# Side-chain substitutions in a minibinder against ribosomal protein eL18

The target was the archaeal large ribosomal subunit protein eL18.

Target sequence: MGVNEKDKREKLALEMKKAAVENDSRFWGDIAKRIRKSKDNLAEVNIGKISRFAATDDTVVVPGVVLGSGRIEEPVKVAALYFSKSARSKIEEAGGKAMTLEELMKENSKGTKVKIIG

Starting binder sequence: NSEKEEEEEELNYFSIRFSKSIKRLVKAIKSGKSDLEDIIEKLENAIEFASSIADLLKQLGKDEASKAFKDVAELLKEALEALEEAKKKSQ

Structure prediction before any mutation:
Amino acid sequence: MGVNEKDKREKLALEMKKAAVENDSRFWGDIAKRIRKSKDNLAEVNIGKISRFAATDDTVVVPGVVLGSGRIEEPVKVAALYFSKSARSKIEEAGGKAMTLEELMKENSKGTKVKIIG
Amino acid sequence: NSEKEEEEEELNYFSIRFSKSIKRLVKAIKSGKSDLEDIIEKLENAIEFASSIADLLKQLGKDEASKAFKDVAELLKEALEALEEAKKKSQ
Repeated sequence: MGVNEKDKREKLALEMKKAAVENDSRFWGDIAKRIRKSKDNLAEVNIGKISRFAATDDTVVVPGVVLGSGRIEEPVKVAALYFSKSARSKIEEAGGKAMTLEELMKENSKGTKVKIIG
Repeated sequence: NSEKEEEEEELNYFSIRFSKSIKRLVKAIKSGKSDLEDIIEKLENAIEFASSIADLLKQLGKDEASKAFKDVAELLKEALEALEEAKKKSQ
């Protein structure tokens, strides 16, 4: 039996909240809360906005989807729920990394010096 | 397998978001209160969703549906070009 997108997102949010409590991270607790919201309230952020907001080697979290409009020429680590194919390609071509929220939380359990867009 | 399940879940997400992006775009146009840059941004988002749906459908082997969404994305790009031209003429 397949799991629909809403159920999977809610399970992820619960797992992230548990990890945030274990790591004493208000940052990840807030992100978990944001991704549990209805789809209408999830962030939709284009790479052009990420490029204007973030500096080289910054780490950014988008609590929602990253889309591929615009340009990004500097390496930025971006974590989100979803990436359009164009967004992922452009981030990687610039030397950055498109990653899951879980992957970033494992690398940075406190969320130190992570910027939020959206 | 798990890759196909993730692509189908992503397709469902992008399909729902596309539908809502079109509704938001139509609402912004009908209200008359949104400036041209806001409408352009909403249109850019709709194009990105349509293109992503087309790519996912092709990966799933649904070529006819993929082509339909490519055609939708192209129509939206034509509208975007017209709006950008209108913005340029207002200067």

All structures and binding changes described here were predicted by computation rather than observed in an experiment.

## 1. E9→S

In the binder's first helix, E9 lay against target K8 and formed a salt bridge with it. With serine in its place, predicted binding was weaker, and the starting design remained the template. The candidate could not be placed reliably on the target. Serine probably offered too little to replace either the charge or the packing surface of glutamate.

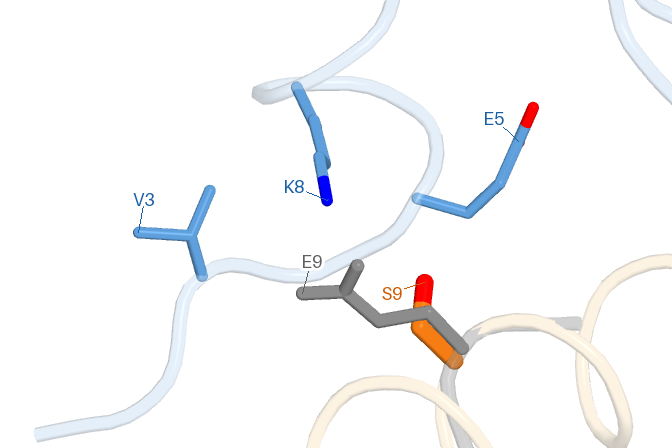
E9→S laid onto the earlier design's pose near target V3, E5 and K8, with the old side chain gray, the new one orange and target residues blue. These views use one predicted model apiece and draw its polar contacts as dashes; the text goes by what most predictions agree on, which may be fewer bonds.

## 2. Y13→F

Binder Y13, one turn further along, rested on target E5, V65 and Y82. Removing its hydroxyl made predicted binding much stronger, and this candidate became the template. F13 contacted target K39, L42, V65 and Y82. Elsewhere, binder E9 gained packing on target E5, and binder R17 a hydrogen bond to the backbone of target D40. A plain ring likely suited this largely nonpolar patch, where a hydroxyl could be costly to bury.

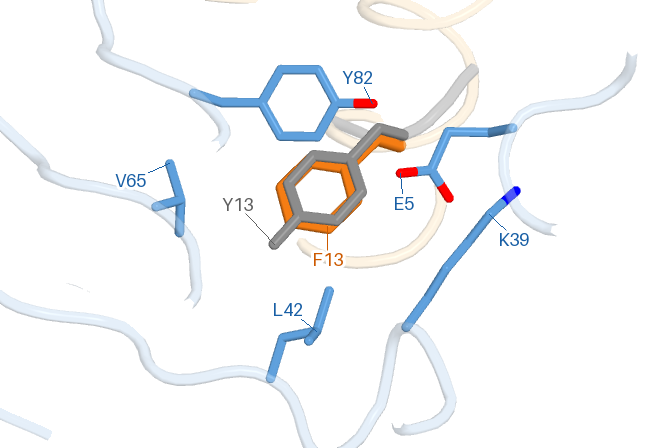
Y13→F among target E5, K39, L42, V65 and Y82.

## 3. S52→R

S52, in the binder's second helix, only grazed target S84. The arginine candidate ranked far lower and was dropped. No dependable binding arrangement emerged, but a long, positive side chain may have been too bulky here, or been repelled by nearby target K85.

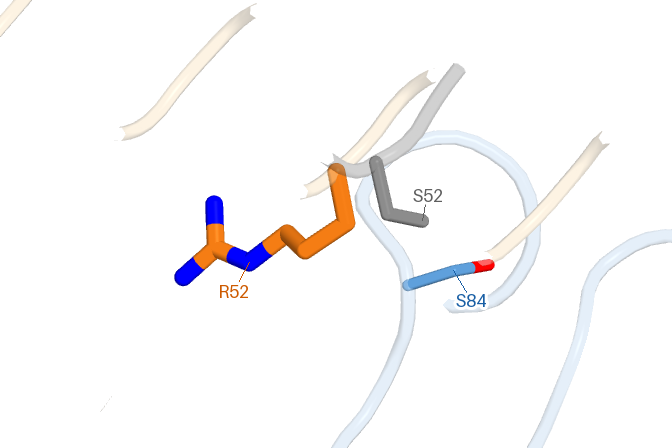
S52→R beside target S84.

## 4. E6→K

Near the start of the first helix, binder E6 formed a salt bridge with target K8. Reversing its charge left predicted binding about the same, so the template kept E6. Lysine found no lasting partner, and binder R17 lost its hydrogen bond to the backbone of target D40. The salt bridge apparently contributed little, as is common for ion pairs exposed to water.

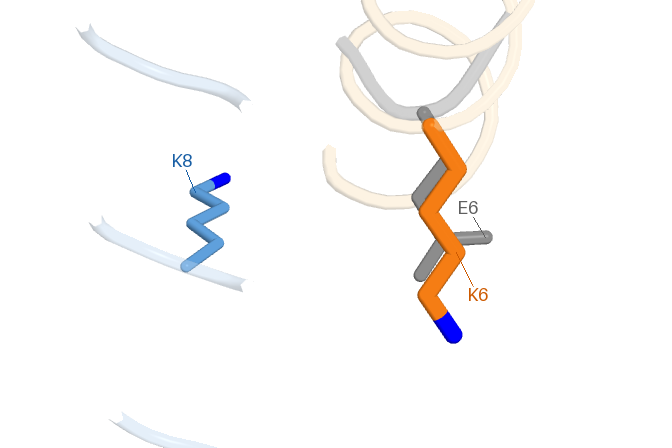
E6→K beside target K8.

## 5. F49→I

From the second helix, binder F49 lay across target E44, V65 and L67. Isoleucine weakened predicted binding and was not kept. It reached only L67 of those residues, although the binder's own E44 gained a hydrogen bond to target S69. Being hydrophobic seemed insufficient here, since the shorter, branched side chain covered less of the surface than the ring had.

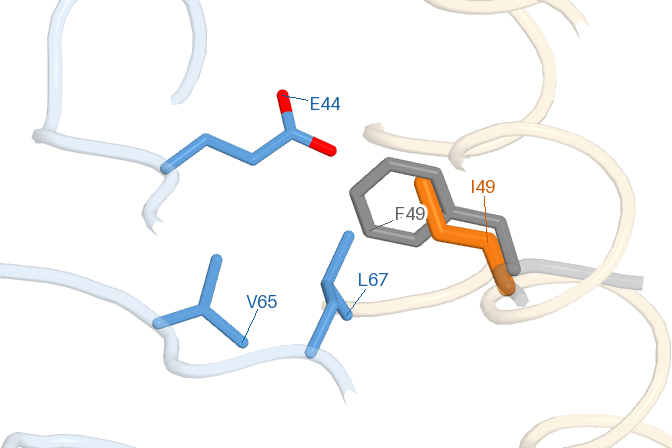
F49→I with target E44, V65 and L67.

## 6. I16→R + E48→I

Binder I16, in the first helix, leaned on target K39. Binder E48, in the second, packed against target L67 and G68 and hydrogen-bonded to S84, S86 and the G68 backbone. The double substitution ranked far below the template and was discarded.

Its position on the target was uncertain. Arginine may have been repelled by target K39, and an isoleucine side chain could not supply glutamate's hydrogen bonds, but the loss could not be assigned to either change alone.

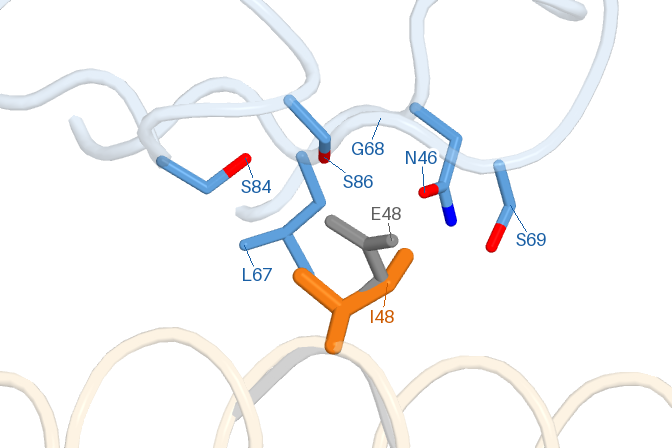
E48→I laid onto the earlier design's pose near target N46, L67, G68, S69, S84 and S86.

## 7. N12→A

In the first helix, binder N12 made only glancing contact with target K39. Alanine ranked about level with the template, which stayed as it was. A12 had no persistent contact, and binder E9 stopped packing on target E5. The amide at position 12 therefore appeared dispensable.

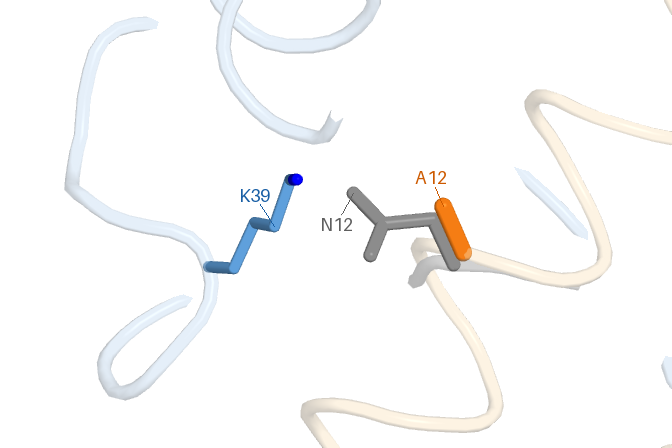
N12→A near target K39.

## 8. N12→S + F14→M

Two first-helix residues changed together: N12, at the fringe of target K39, and F14, which sat on target V65 and Y82. Predicted binding was weaker, and neither substitution was carried forward.

S12 made no stable contact, M14 retained only target Y82, and binder R17 lost its hydrogen bond to the target D40 backbone. Because position 12 had tolerated alanine, losing the ring was the likelier cause, though F14→M was never tested alone.

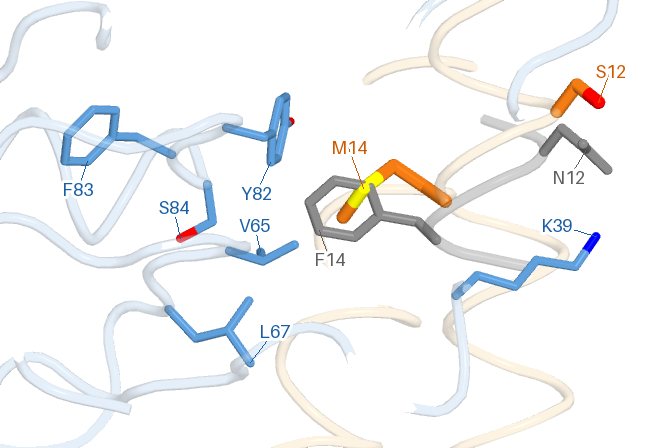
N12→S + F14→M with target K39, V65, L67, Y82, F83 and S84.

## 9. F13→W

Binder F13 occupied the patch formed by target K39, L42, V65 and Y82. With tryptophan, predicted binding was much weaker, so phenylalanine stayed. The modelled complex was too uncertain to show new contacts. The double ring may have been too large for a site that accommodated a single one.

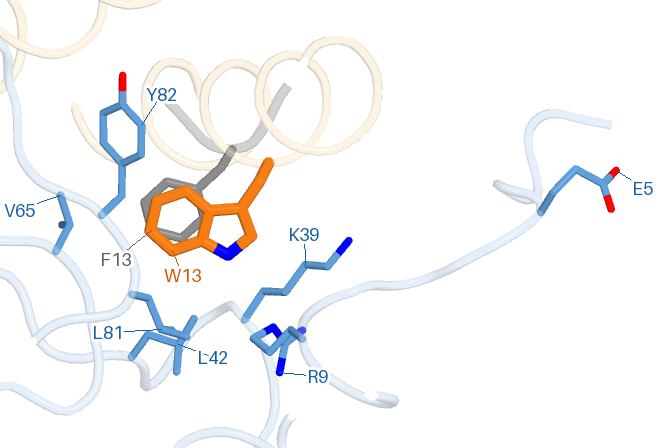
F13→W among target E5, R9, K39, L42, V65, L81 and Y82.

## 10. E9→I

In the template, binder E9 touched target N4, E5 and K8, with a salt bridge to the last. The isoleucine candidate ranked higher and took over as the template.

I9 packed against target V3, E5 and K8, while binder F13 lost contact with target K39 and binder R17 lost its bond to the target D40 backbone. Serine had also removed the charge, with the opposite result, so the benefit probably came from nonpolar packing against the valine and the carbon portions of the charged side chains.

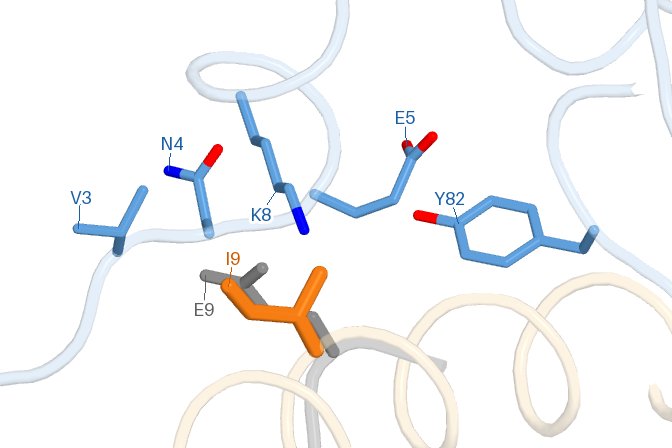
E9→I with target V3, N4, E5, K8 and Y82.

## 11. I9→F

The binder's new I9, resting on target V3, E5 and K8, was exchanged for phenylalanine. This candidate ranked lower and was set aside. The ring kept target V3 and K8 but lost E5, while binder N12 gained a hydrogen bond to target K39. A flat ring seemingly matched this surface less well than a compact, branched side chain.

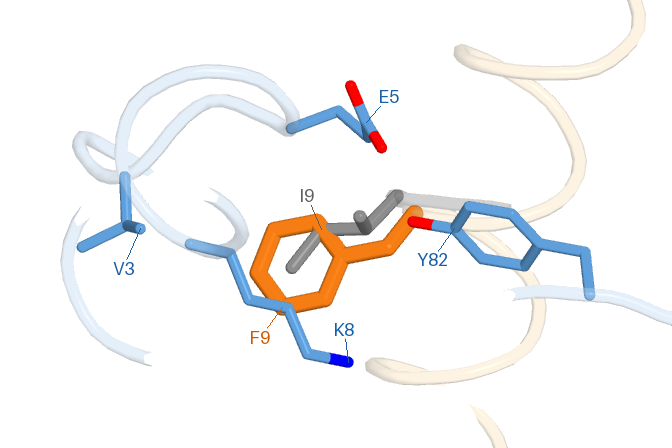
I9→F near target V3, E5, K8 and Y82.

## 12. I9→W

Tryptophan next replaced binder I9 at the same contact with target V3, E5 and K8. Predicted binding became far weaker, leaving isoleucine in place. W9 touched target E5, K8 and Y82 but no longer V3, and binder E44 gained a hydrogen bond to target S69. Together, the candidates at position 9 suggested a preferred size, with serine too small and the aromatic rings too bulky.

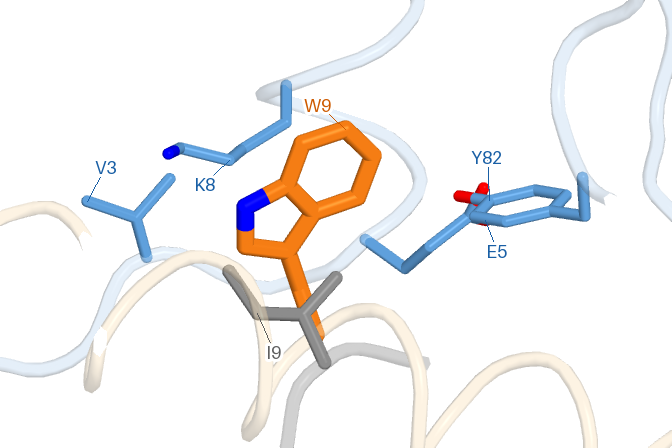
I9→W near target V3, E5, K8 and Y82.

## 13. E48→D

Binder E48 lay against target L67 and G68, hydrogen-bonding to S84, S86 and the G68 backbone. Shortening it by one carbon strengthened predicted binding, and D48 entered the template.

Aspartate kept only the hydrogen bonds to target G68 and S84. Elsewhere, binder I9 gained target N4, binder F13 regained target K39, and binder K20 traded its salt bridge with target D40 for a backbone hydrogen bond. Binder F14 and F49 both lost target V65. These mixed changes did not readily explain the gain, though a shorter, less flexible acid may have been easier to hold in place.

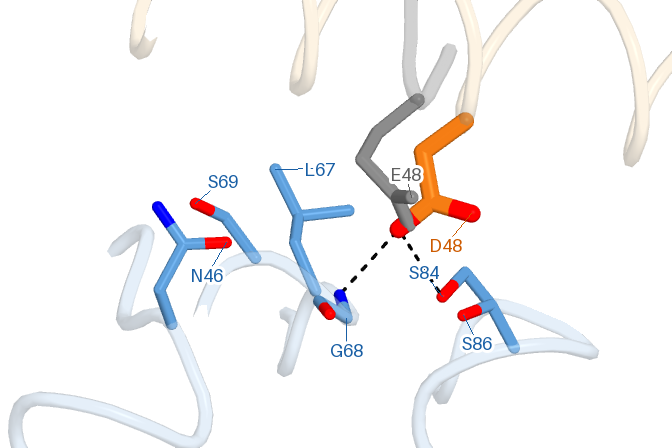
E48→D among target N46, L67, G68, S69, S84 and S86.

## 14. F13→W

With I9 and D48 in the template, binder F13 contacted target E5, K39, V65 and Y82. Tryptophan ranked far lower in this setting too, and was rejected.

W13 kept all those partners except V65. Binder R17 and K20 lost hydrogen bonds to the target backbone at L42 and D40, respectively, although K20 recovered its salt bridge and binder D55 gained packing on target K85. The larger ring plausibly kept the first helix from seating closely.

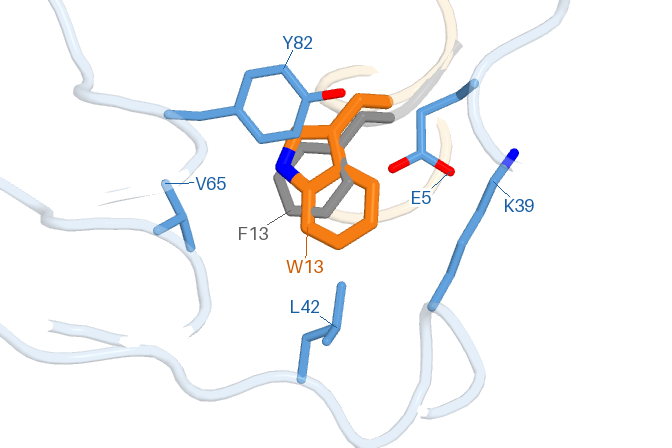
F13→W with target E5, K39, L42, V65 and Y82.

## 15. E5→D

The binder's own E5, early in the first helix, had no consistent partner on the target. Predicted binding was essentially unchanged with aspartate, and the template kept glutamate. D5 likewise made no lasting contact, so the length of this acid probably mattered little.

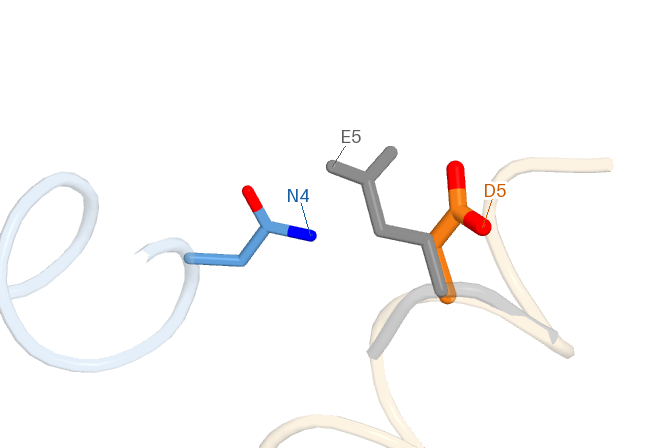
E5→D near target N4.

## 16. D55→S

In the second helix, binder D55 formed a salt bridge with target K85. Serine ranked about the same and was not adopted. S55 merely brushed K85, and binder K20 lost its bond to the target D40 backbone. However, binder S52 gained a hydrogen bond to the target K85 backbone, and binder F14 regained target V65. Either these changes balanced out or the salt bridge was worth little.

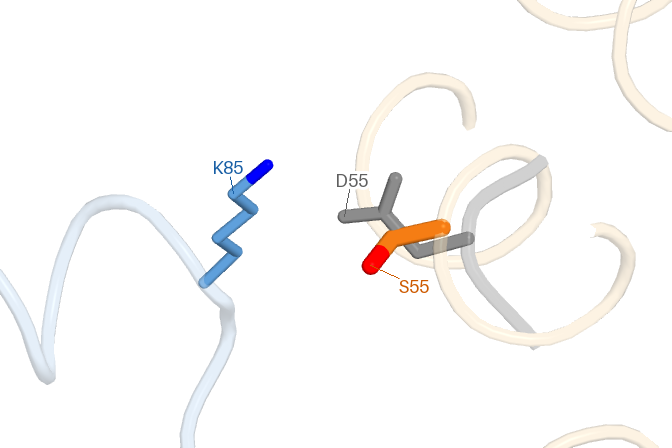
D55→S beside target K85.

## 17. I16→Q

Binder I16 packed against target K39 from the first helix. Glutamine made no appreciable difference to predicted binding, so I16 remained. Q16 preserved the packing and added a hydrogen bond to the same lysine. That bond may only have repaid the cost of drawing both polar groups away from water.

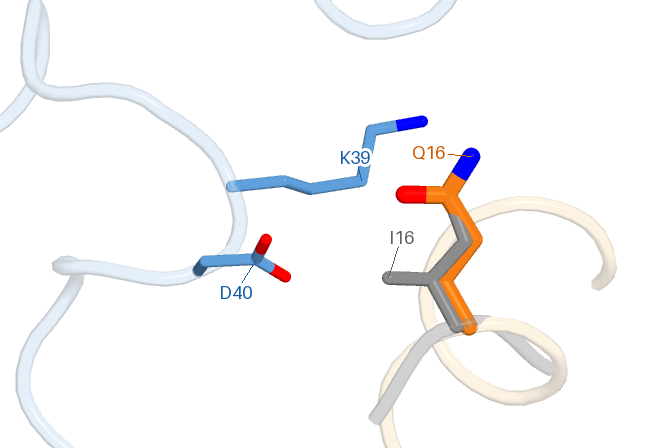
I16→Q with target K39 and D40.

## 18. E41→Q + S52→T

In the binder's second helix, E41 hydrogen-bonded to target N46, while S52 lightly touched target S84 and K85. Predicted binding was stronger with the pair of substitutions, and both joined the template.

Q41 bonded to target S69 instead, and T52 packed on target S84 and hydrogen-bonded to the K85 backbone. Binder F14 and D55 gained packing on target V65 and K85, respectively, while binder I9 lost target N4. Threonine may have filled a gap too small for arginine, but neither substitution was tested alone, so the credit belonged to the pair.

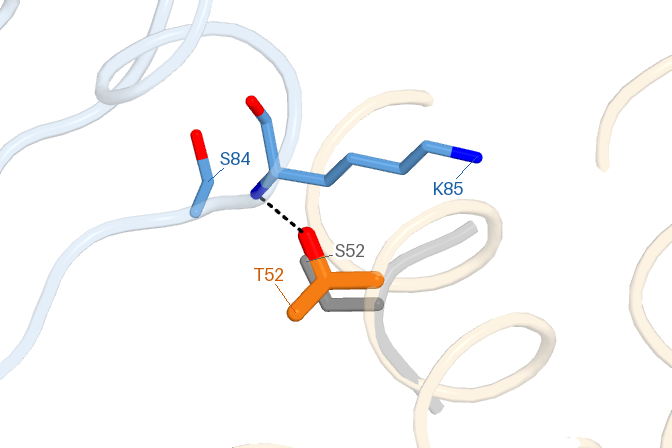
S52→T beside target S84 and K85.

## The final design and what the target favored

The last candidate was the best overall. It carried E9→I + Y13→F + E41→Q + E48→D + S52→T, had a confidently modelled interface, and ranked far higher than the starting design.

Final binder sequence: NSEKEEEEIELNFFSIRFSKSIKRLVKAIKSGKSDLEDIIQKLENAIDFASTIADLLKQLGKDEASKAFKDVAELLKEALEALEEAKKKSQ

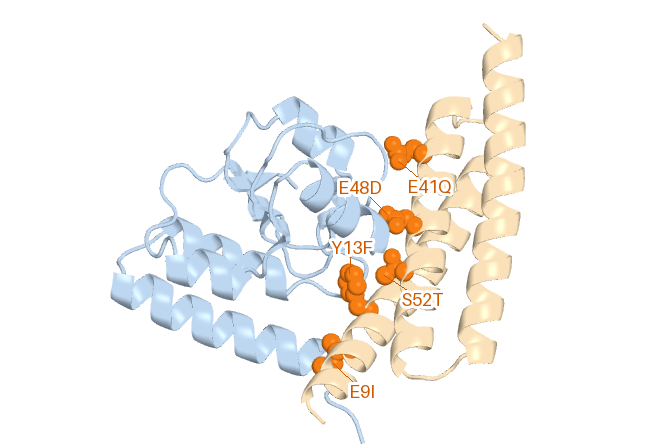
The whole final complex, with the target pale blue, the binder pale orange and side chains that differ from the start as orange spheres.

The predictions favored nonpolar side chains of well-matched size. The clearest preference was for phenylalanine at binder position 13, against target V65 and Y82, and isoleucine did best at position 9, against target V3, E5 and K8. They also favored keeping binder F49 on target E44 and L67 and, less certainly, binder F14 on target Y82.

Along the second helix, the predictions favored polar groups facing the target's loops: binder D48 bonding to target G68 and S84, and binder Q41 with T52, reaching target S69, S84 and K85. Binder R17 and R24 formed salt bridges with target E44, and binder N45 hydrogen-bonded to target E44 and N46, but their importance went untested. Binder positions 5, 6, 12, 16 and 55 each tolerated the single substitution tried.

The choices to avoid, according to the predictions, were tryptophan or tyrosine at binder position 13, serine or aromatic rings at 9, isoleucine at 49 and arginine at 52, along with the pairs I16→R + E48→I and N12→S + F14→M.